# Designing a helical minibinder against a Photorhabdus luminescens protein

The site on this target mixes hydrophobic and aromatic side chains with acidic ones, many of them on loops. A binder has to cover the nonpolar surface without stranding a carboxylate away from both water and a polar partner. The target is a protein, or possibly one domain of it, from Photorhabdus luminescens subsp. laumondii TTO1, and the binder has 63 residues. All structures and binding effects here are model predictions, not experimental findings.

Target sequence: MAFHLSNYWRCNWNSRKNKIIFFSCTLLIVFFMFNSNRQFSIVKSMFDYADKHCQQNTDCLVNISKITPFKWDTLYVIDSGWNLDEIKSVIGAELKERTDIFSKIIFVKDGQVVYFEEYHYYPDSGDEKILVLDFDYENQEKGLIAYYRVPREAPKIVIKMKGDPSVEDKIYYLFSSVNEQQVQRNPASFRKR

Starting binder: MSRFQYVEEMILELLRKAKTEEQLDKVRELHREVMKGVRKNLGNPDVSEEQWEEHQKLIKEIL

This is the structural model for those sequences.
Amino acid sequence: MAFHLSNYWRCNWNSRKNKIIFFSCTLLIVFFMFNSNRQFSIVKSMFDYADKHCQQNTDCLVNISKITPFKWDTLYVIDSGWNLDEIKSVIGAELKERTDIFSKIIFVKDGQVVYFEEYHYYPDSGDEKILVLDFDYENQEKGLIAYYRVPREAPKIVIKMKGDPSVEDKIYYLFSSVNEQQVQRNPASFRKR
Amino acid sequence: MSRFQYVEEMILELLRKAKTEEQLDKVRELHREVMKGVRKNLGNPDVSEEQWEEHQKLIKEIL
Repeated sequence: MAFHLSNYWRCNWNSRKNKIIFFSCTLLIVFFMFNSNRQFSIVKSMFDYADKHCQQNTDCLVNISKITPFKWDTLYVIDSGWNLDEIKSVIGAELKERTDIFSKIIFVKDGQVVYFEEYHYYPDSGDEKILVLDFDYENQEKGLIAYYRVPREAPKIVIKMKGDPSVEDKIYYLFSSVNEQQVQRNPASFRKR
Repeated sequence: MSRFQYVEEMILELLRKAKTEEQLDKVRELHREVMKGVRKNLGNPDVSEEQWEEHQKLIKEIL
């Protein structure tokens, strides 16, 4: 009589333990898959910042260091269409993966790439938010690798949002160089008046 | 399919078929020329007949 009760409890406990373990593992797997799809993106984070803090058709000064969740010494923006050897010569660091026709956003710290993102300019993708890299590139018209360098000591770029004239919800985000007039519009320029 | 879409898809095909660094460099050059028009106009540029003929010529030289 007592043996039947102990066998029942042990059988029930083992069955429920196995179901709990399986359910917990399944939830962890789904959680991993969901969270890996939400990895940090500098492009997306810059779009989100501009949506909250910038006005359309207006130059908006953005501090990249307030957006990045990692430390860096230099940001390199590499125009599309250059090979790895050309990129390596500019950034002074190894870059293992690339797509030839993608633009590259590369953060370097202590001579090593600490963050890398590629961007494919494809306005017909169906995406509502399109990046345009419109920097004053080094070598833009010389047939040499076109790049732009942002040091952590001056960690700013300009964003301008432009709506598409034909598609109501489509926005182009132009990332560009900071120039002397935009620097003078900062509060620090009052010291010269 | 727009002329810009056609050339961009052709560039992707040429990148897959290229067997030498010289061929890849020619495809990279074609891509850079196409992208100059895009940056000036945002979105899908209106590809002129002269631009289209130049793109088709460069594609044939790579093939």

Residues numbered above 63 belong to the target, and every replacement is in the binder.

## Helix 2 and its neighboring target loops

The first variant makes E21L, R28Y and R32V in helix 2. E21 grazes target N83, R28 lies against G81, W82 and N83 and forms a salt bridge with D100, and R32 touches G81 and W82, hydrogen-bonding to the G81 backbone. The predicted grip on the target loosens greatly, and the model finds no convincing placement for the binder. Losing the arginines' polar contacts is a plausible cause, though the replacements cannot be judged separately.

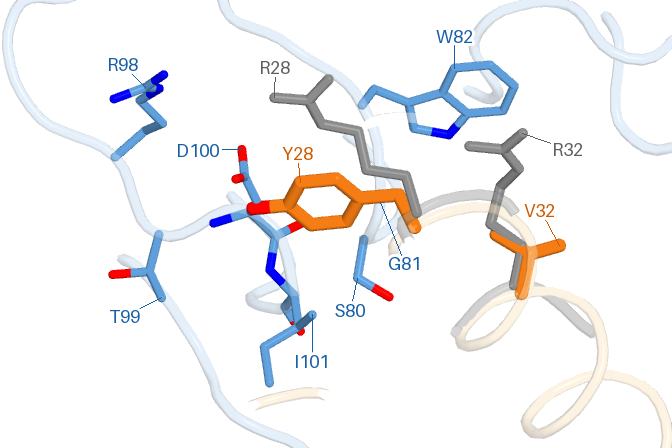
R28Y and R32V overlaid on the earlier pose near target G81, W82 and D100, with old side chains gray, new ones orange and target residues blue. These views use one predicted model apiece and draw its polar contacts as dashes; the text goes by what most predictions agree on, which may be fewer bonds.

R39L replaces a helix 2 arginine that forms a salt bridge with target D79. The prediction is an improvement, and this becomes the best design so far. L39 rests against D134 and the binder shifts: S2 and Q5 gain hydrogen bonds to D124, while E8 loses its bond to H120. Leucine is no natural partner for aspartate, so the benefit may come from the new pose.

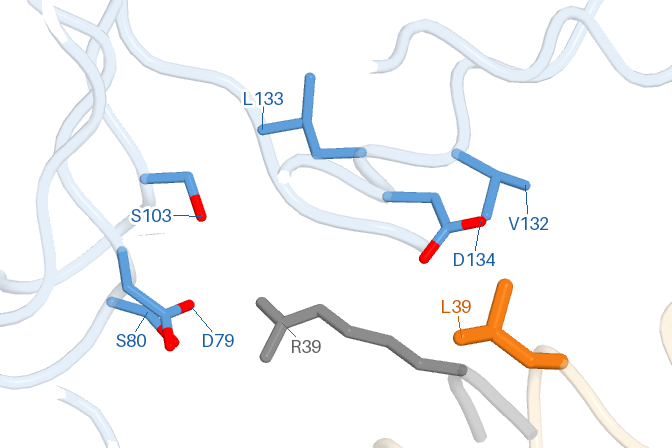
R39L with target D79, V132 and D134.

## Helix 1 and the loop after helix 2

The next variant combines E8M, L12Q and Q56M. In helix 1, E8 touches target H120, and L12 covers I101, F102 and H120; Q56, in helix 3, has no lasting contact. Following these replacements, the binder is expected to bind far less tightly, and no reliable pose emerges. Both residues facing H120 change polarity at once, which may unsettle helix 1, but neither can be blamed alone.

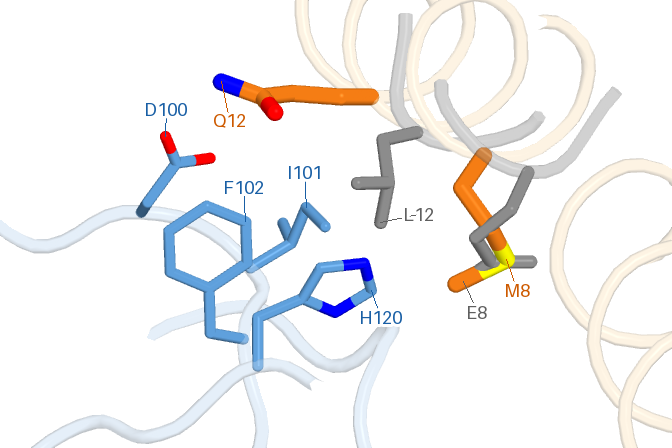
L12Q and E8M overlaid on the earlier pose beside target I101, F102 and H120.

L12I, D25F and L39V come together. L12 sits on that same patch, D25 in helix 2 just brushes target G143, and L39 rests on D134. Benchmarked against the best design so far, this variant ranks much lower for predicted binding. I12 keeps the leucine's partners, F25 reaches K142, and V39 moves to K162 and L174. The pose shifts, breaking the hydrogen bonds from S2 and Q5 to D124 and bringing E9 near that acid. Lost bonds and charge repulsion probably outweigh the added packing.

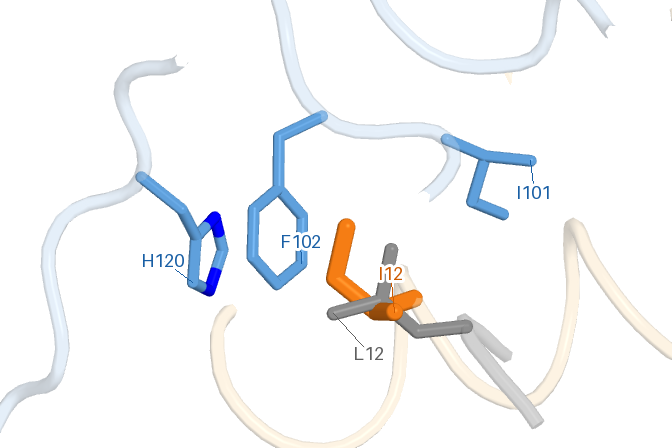
L12I against target I101, F102 and H120.

Another variant makes Q5W, E8M and R28I. Q5 hydrogen-bonds to the backbone of target D124, E8 touches H120, and R28 now bonds to the G81 backbone, lies on W82 and pairs with E86. Predicted affinity falls far below that of the best design so far, with no dependable pose. Each replacement makes a polar interface residue hydrophobic, which likely suits this acidic surface poorly.

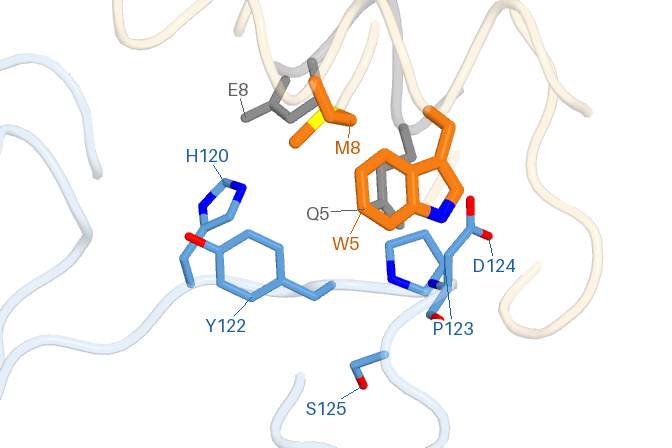
Q5W and E8M overlaid on the earlier pose near target H120, Y122 and D124.

Q5Y, L12N and L42W alter the Q5 contact with target D124, the L12 contact with the I101 patch, and the loop after helix 2. There L42 nestles against V132, K162 and Y172 while its backbone bonds to Y121. The modelled grip loosens sharply, and the binder cannot be placed with confidence. The large rings may crowd their sites, and asparagine covers less surface than leucine, but the causes are entangled.

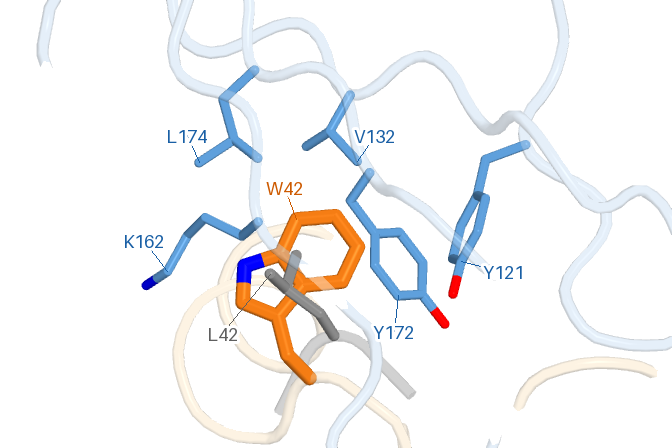
L42W overlaid on the earlier pose among target Y121, V132, K162 and Y172.

S2N, F4Y and L42I are smaller changes. S2, just before helix 1, hydrogen-bonds to target D124, F4 lies on Y121 and P123, and L42 occupies the site just described. The predicted result is a large impairment. N2 makes no lasting contact, Y4 keeps only P123, and I42 loses V132 and the bond to Y121; Q5 also leaves D124. Exact shape seems to matter at one or more of these positions.

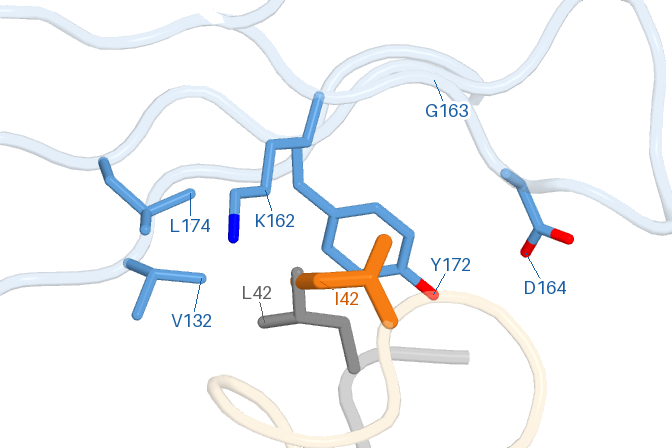
L42I with target V132, K162 and Y172.

## The contacts around target D124 and D134

L39F enlarges the leucine resting on target D134. Following this replacement, the binder is predicted to bind less tightly. F39 touches L174 instead, and although R16 reaches I101, S2 loses its bonds to D124 and E8 leaves H120. The ring appears to find a hydrophobic partner at a cost to the binder's N-terminal contacts.

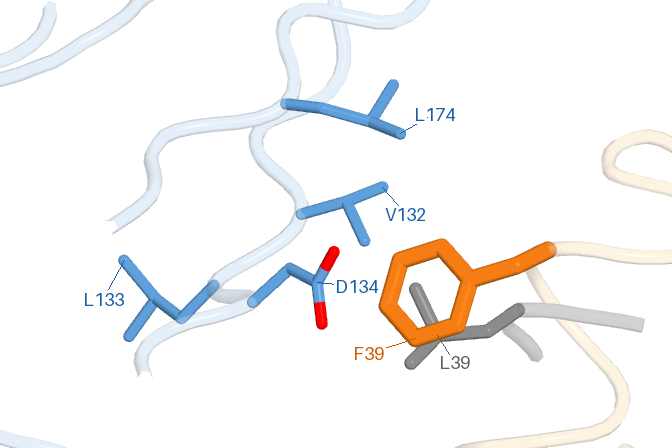
L39F with target V132, D134 and L174.

Q5T, L39R and I59V follow. Q5 bonds to the backbone of target D124, L39 touches D134, and I59 in helix 3 makes no lasting contact. This variant ranks higher for predicted binding and becomes the best design so far. T5 lies against Y122 and D124 and hydrogen-bonds to the latter, while R39 forms a salt bridge with D134. E29 also pairs with K142, and the G43 backbone bonds to Y121.

Position 39 is thus arginine again, but with D134 as its partner in place of D79. Its value seems to depend on the pose and the surrounding sequence, and the gain cannot be assigned to any one replacement.

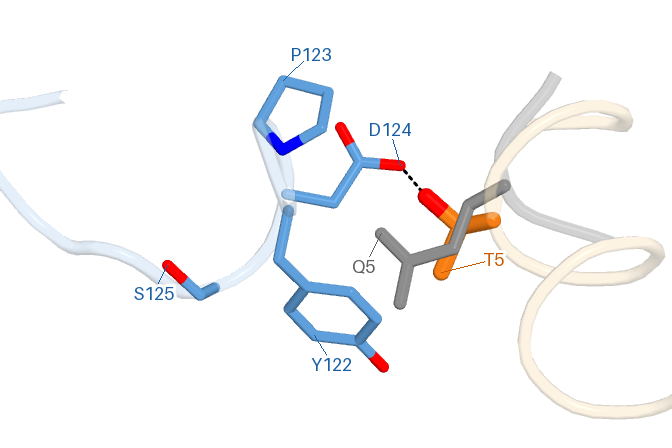
Q5T beside target Y122, P123 and D124.

## The I101 patch and the flanking contacts

The next variant carries L15Y, D25L and V38I. L15 in helix 1 touches target I101, D25 has no lasting partner, and V38 in helix 2 lies on Y121 and V132. Computed affinity stands far below that of the best design so far. Y15 still meets I101, but I38 loses V132, M35 leaves Y121, and S2 and T5 each lose a hydrogen bond to D124, which E9 now approaches. Extra bulk at 15 or 38 may push the helices out of position.

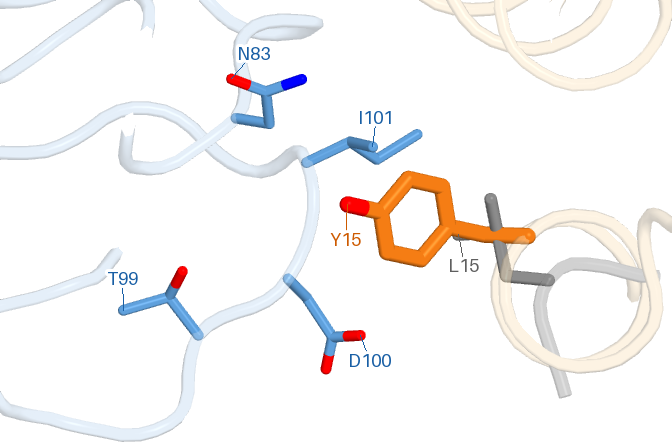
L15Y near target D100 and I101.

R28K changes only the arginine lying against target G81. The predicted grip loosens greatly, although the charge is preserved. K28 touches I101 instead, M35 leaves Y121, and R39 trades D134 for D79. Arginine's broad, flat guanidinium group may hold helix 2 against this loop in a way that lysine cannot.

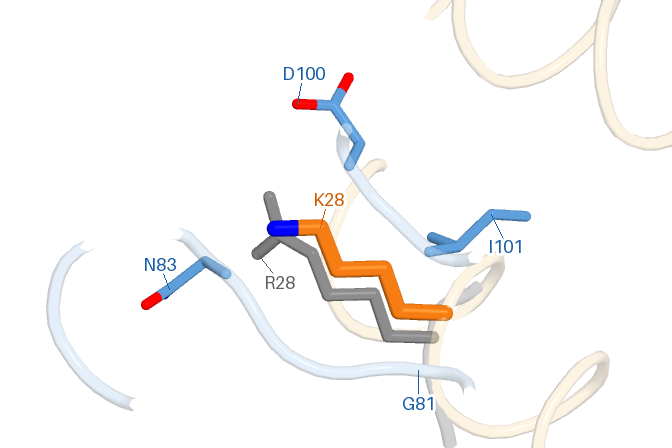
R28K with target G81, N83, D100 and I101.

L12Q, L15A and R16E all fall in helix 1. L12 covers target I101 and F102, L15 touches I101, and R16 has no lasting contact. The model points to a probable improvement, making this the best design so far. Q12 lies against D100 and F102 and hydrogen-bonds to D100, while A15 still touches I101. I11 gains F102, and E8 bonds to H120 and touches Y122.

The smaller alanine may let the helix settle closer. E16 sits near the like-charged D100, so it may be tolerated more than helpful. L12Q also appeared in a much poorer variant, which suggests that its context matters.

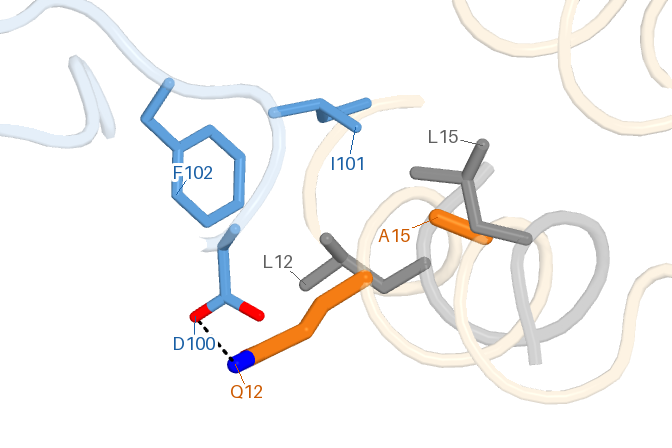
L12Q and L15A against target D100, I101 and F102.

Q12M replaces the glutamine that bonds to target D100 and touches F102. Following it, the binder is expected to bind about as tightly as the best design so far, so Q12 stays. M12 keeps F102 but loses D100, and R28 gains W82. The hydrogen bond therefore looks dispensable, at least when a flexible side chain still covers F102.

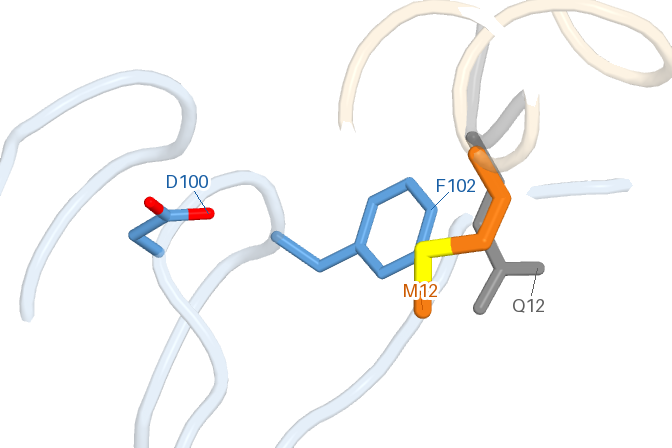
Q12M with target D100 and F102.

E9M, L42P and K60E are made together. E9 in helix 1 touches target Y122, L42 contacts V132 and Y172 and bonds through its backbone to Y121, and K60 in helix 3 has no lasting partner. The variant ranks far lower for predicted binding. M9 keeps Y122, E60 makes no lasting contact, and P42 loses only V132, which V38 picks up. These modest changes do not explain so large a drop, though proline may strain the loop.

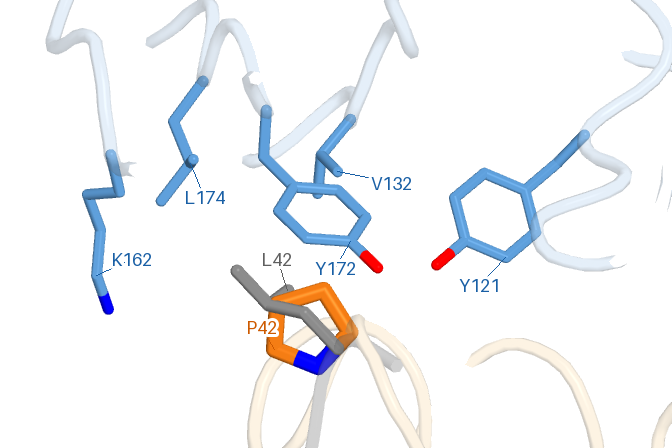
L42P among target Y121, V132 and Y172.

A15L restores leucine where alanine touches target I101. Predicted affinity stands below that of the best design so far. L15 also contacts I101, but I11 loses F102. This single replacement supports the idea that a small residue at 15 lets its neighbors reach the target.

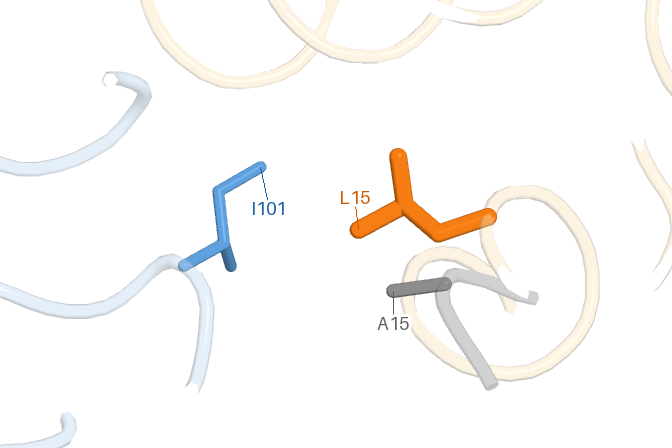
A15L against target I101.

## The interface as a whole

The best design overall is the one made by L12Q, L15A and R16E, which also carries Q5T and I59V, with arginine back at 39. It is predicted to bind far better than the starting binder, and its interface is modelled with confidence.

Final binder: MSRFTYVEEMIQELAEKAKTEEQLDKVRELHREVMKGVRKNLGNPDVSEEQWEEHQKLVKEIL

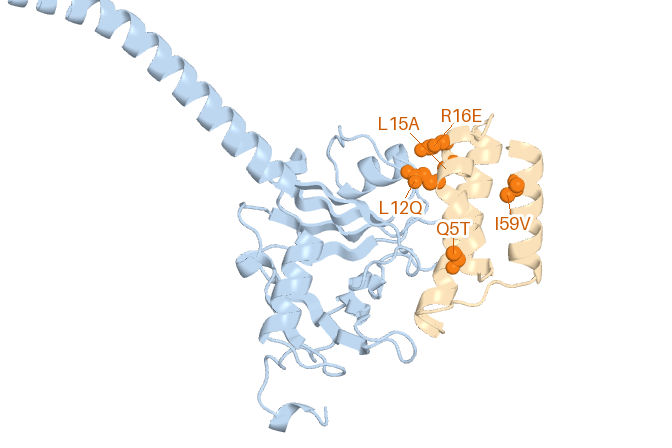
The final complex, with the target pale blue, the binder pale orange and side chains that differ from the start as orange spheres.

On helix 1, the predictions favor F4 against target Y121 and P123, a small hydrogen-bonding residue such as T5 at D124, and E8 at H120. Alanine at 15 faces I101, with I11 and either glutamine or methionine at 12 covering F102. On helix 2, they favor arginine at 28 against the G81 loop, in a design that retains H31 and R32 beside it, M35 and V38 on Y121, and R39 paired with D134. L42 completes the interface at V132 and Y172.

The clearest things to avoid, each tested alone, are lysine at 28, phenylalanine at 39 and leucine in place of A15. Variants that replace L42, make E8 hydrophobic or put an aromatic ring at 5 also fare badly in the predictions, though always alongside other replacements. Overall, the model favors close fit and polar partners for target D124 and D134 over added hydrophobic bulk.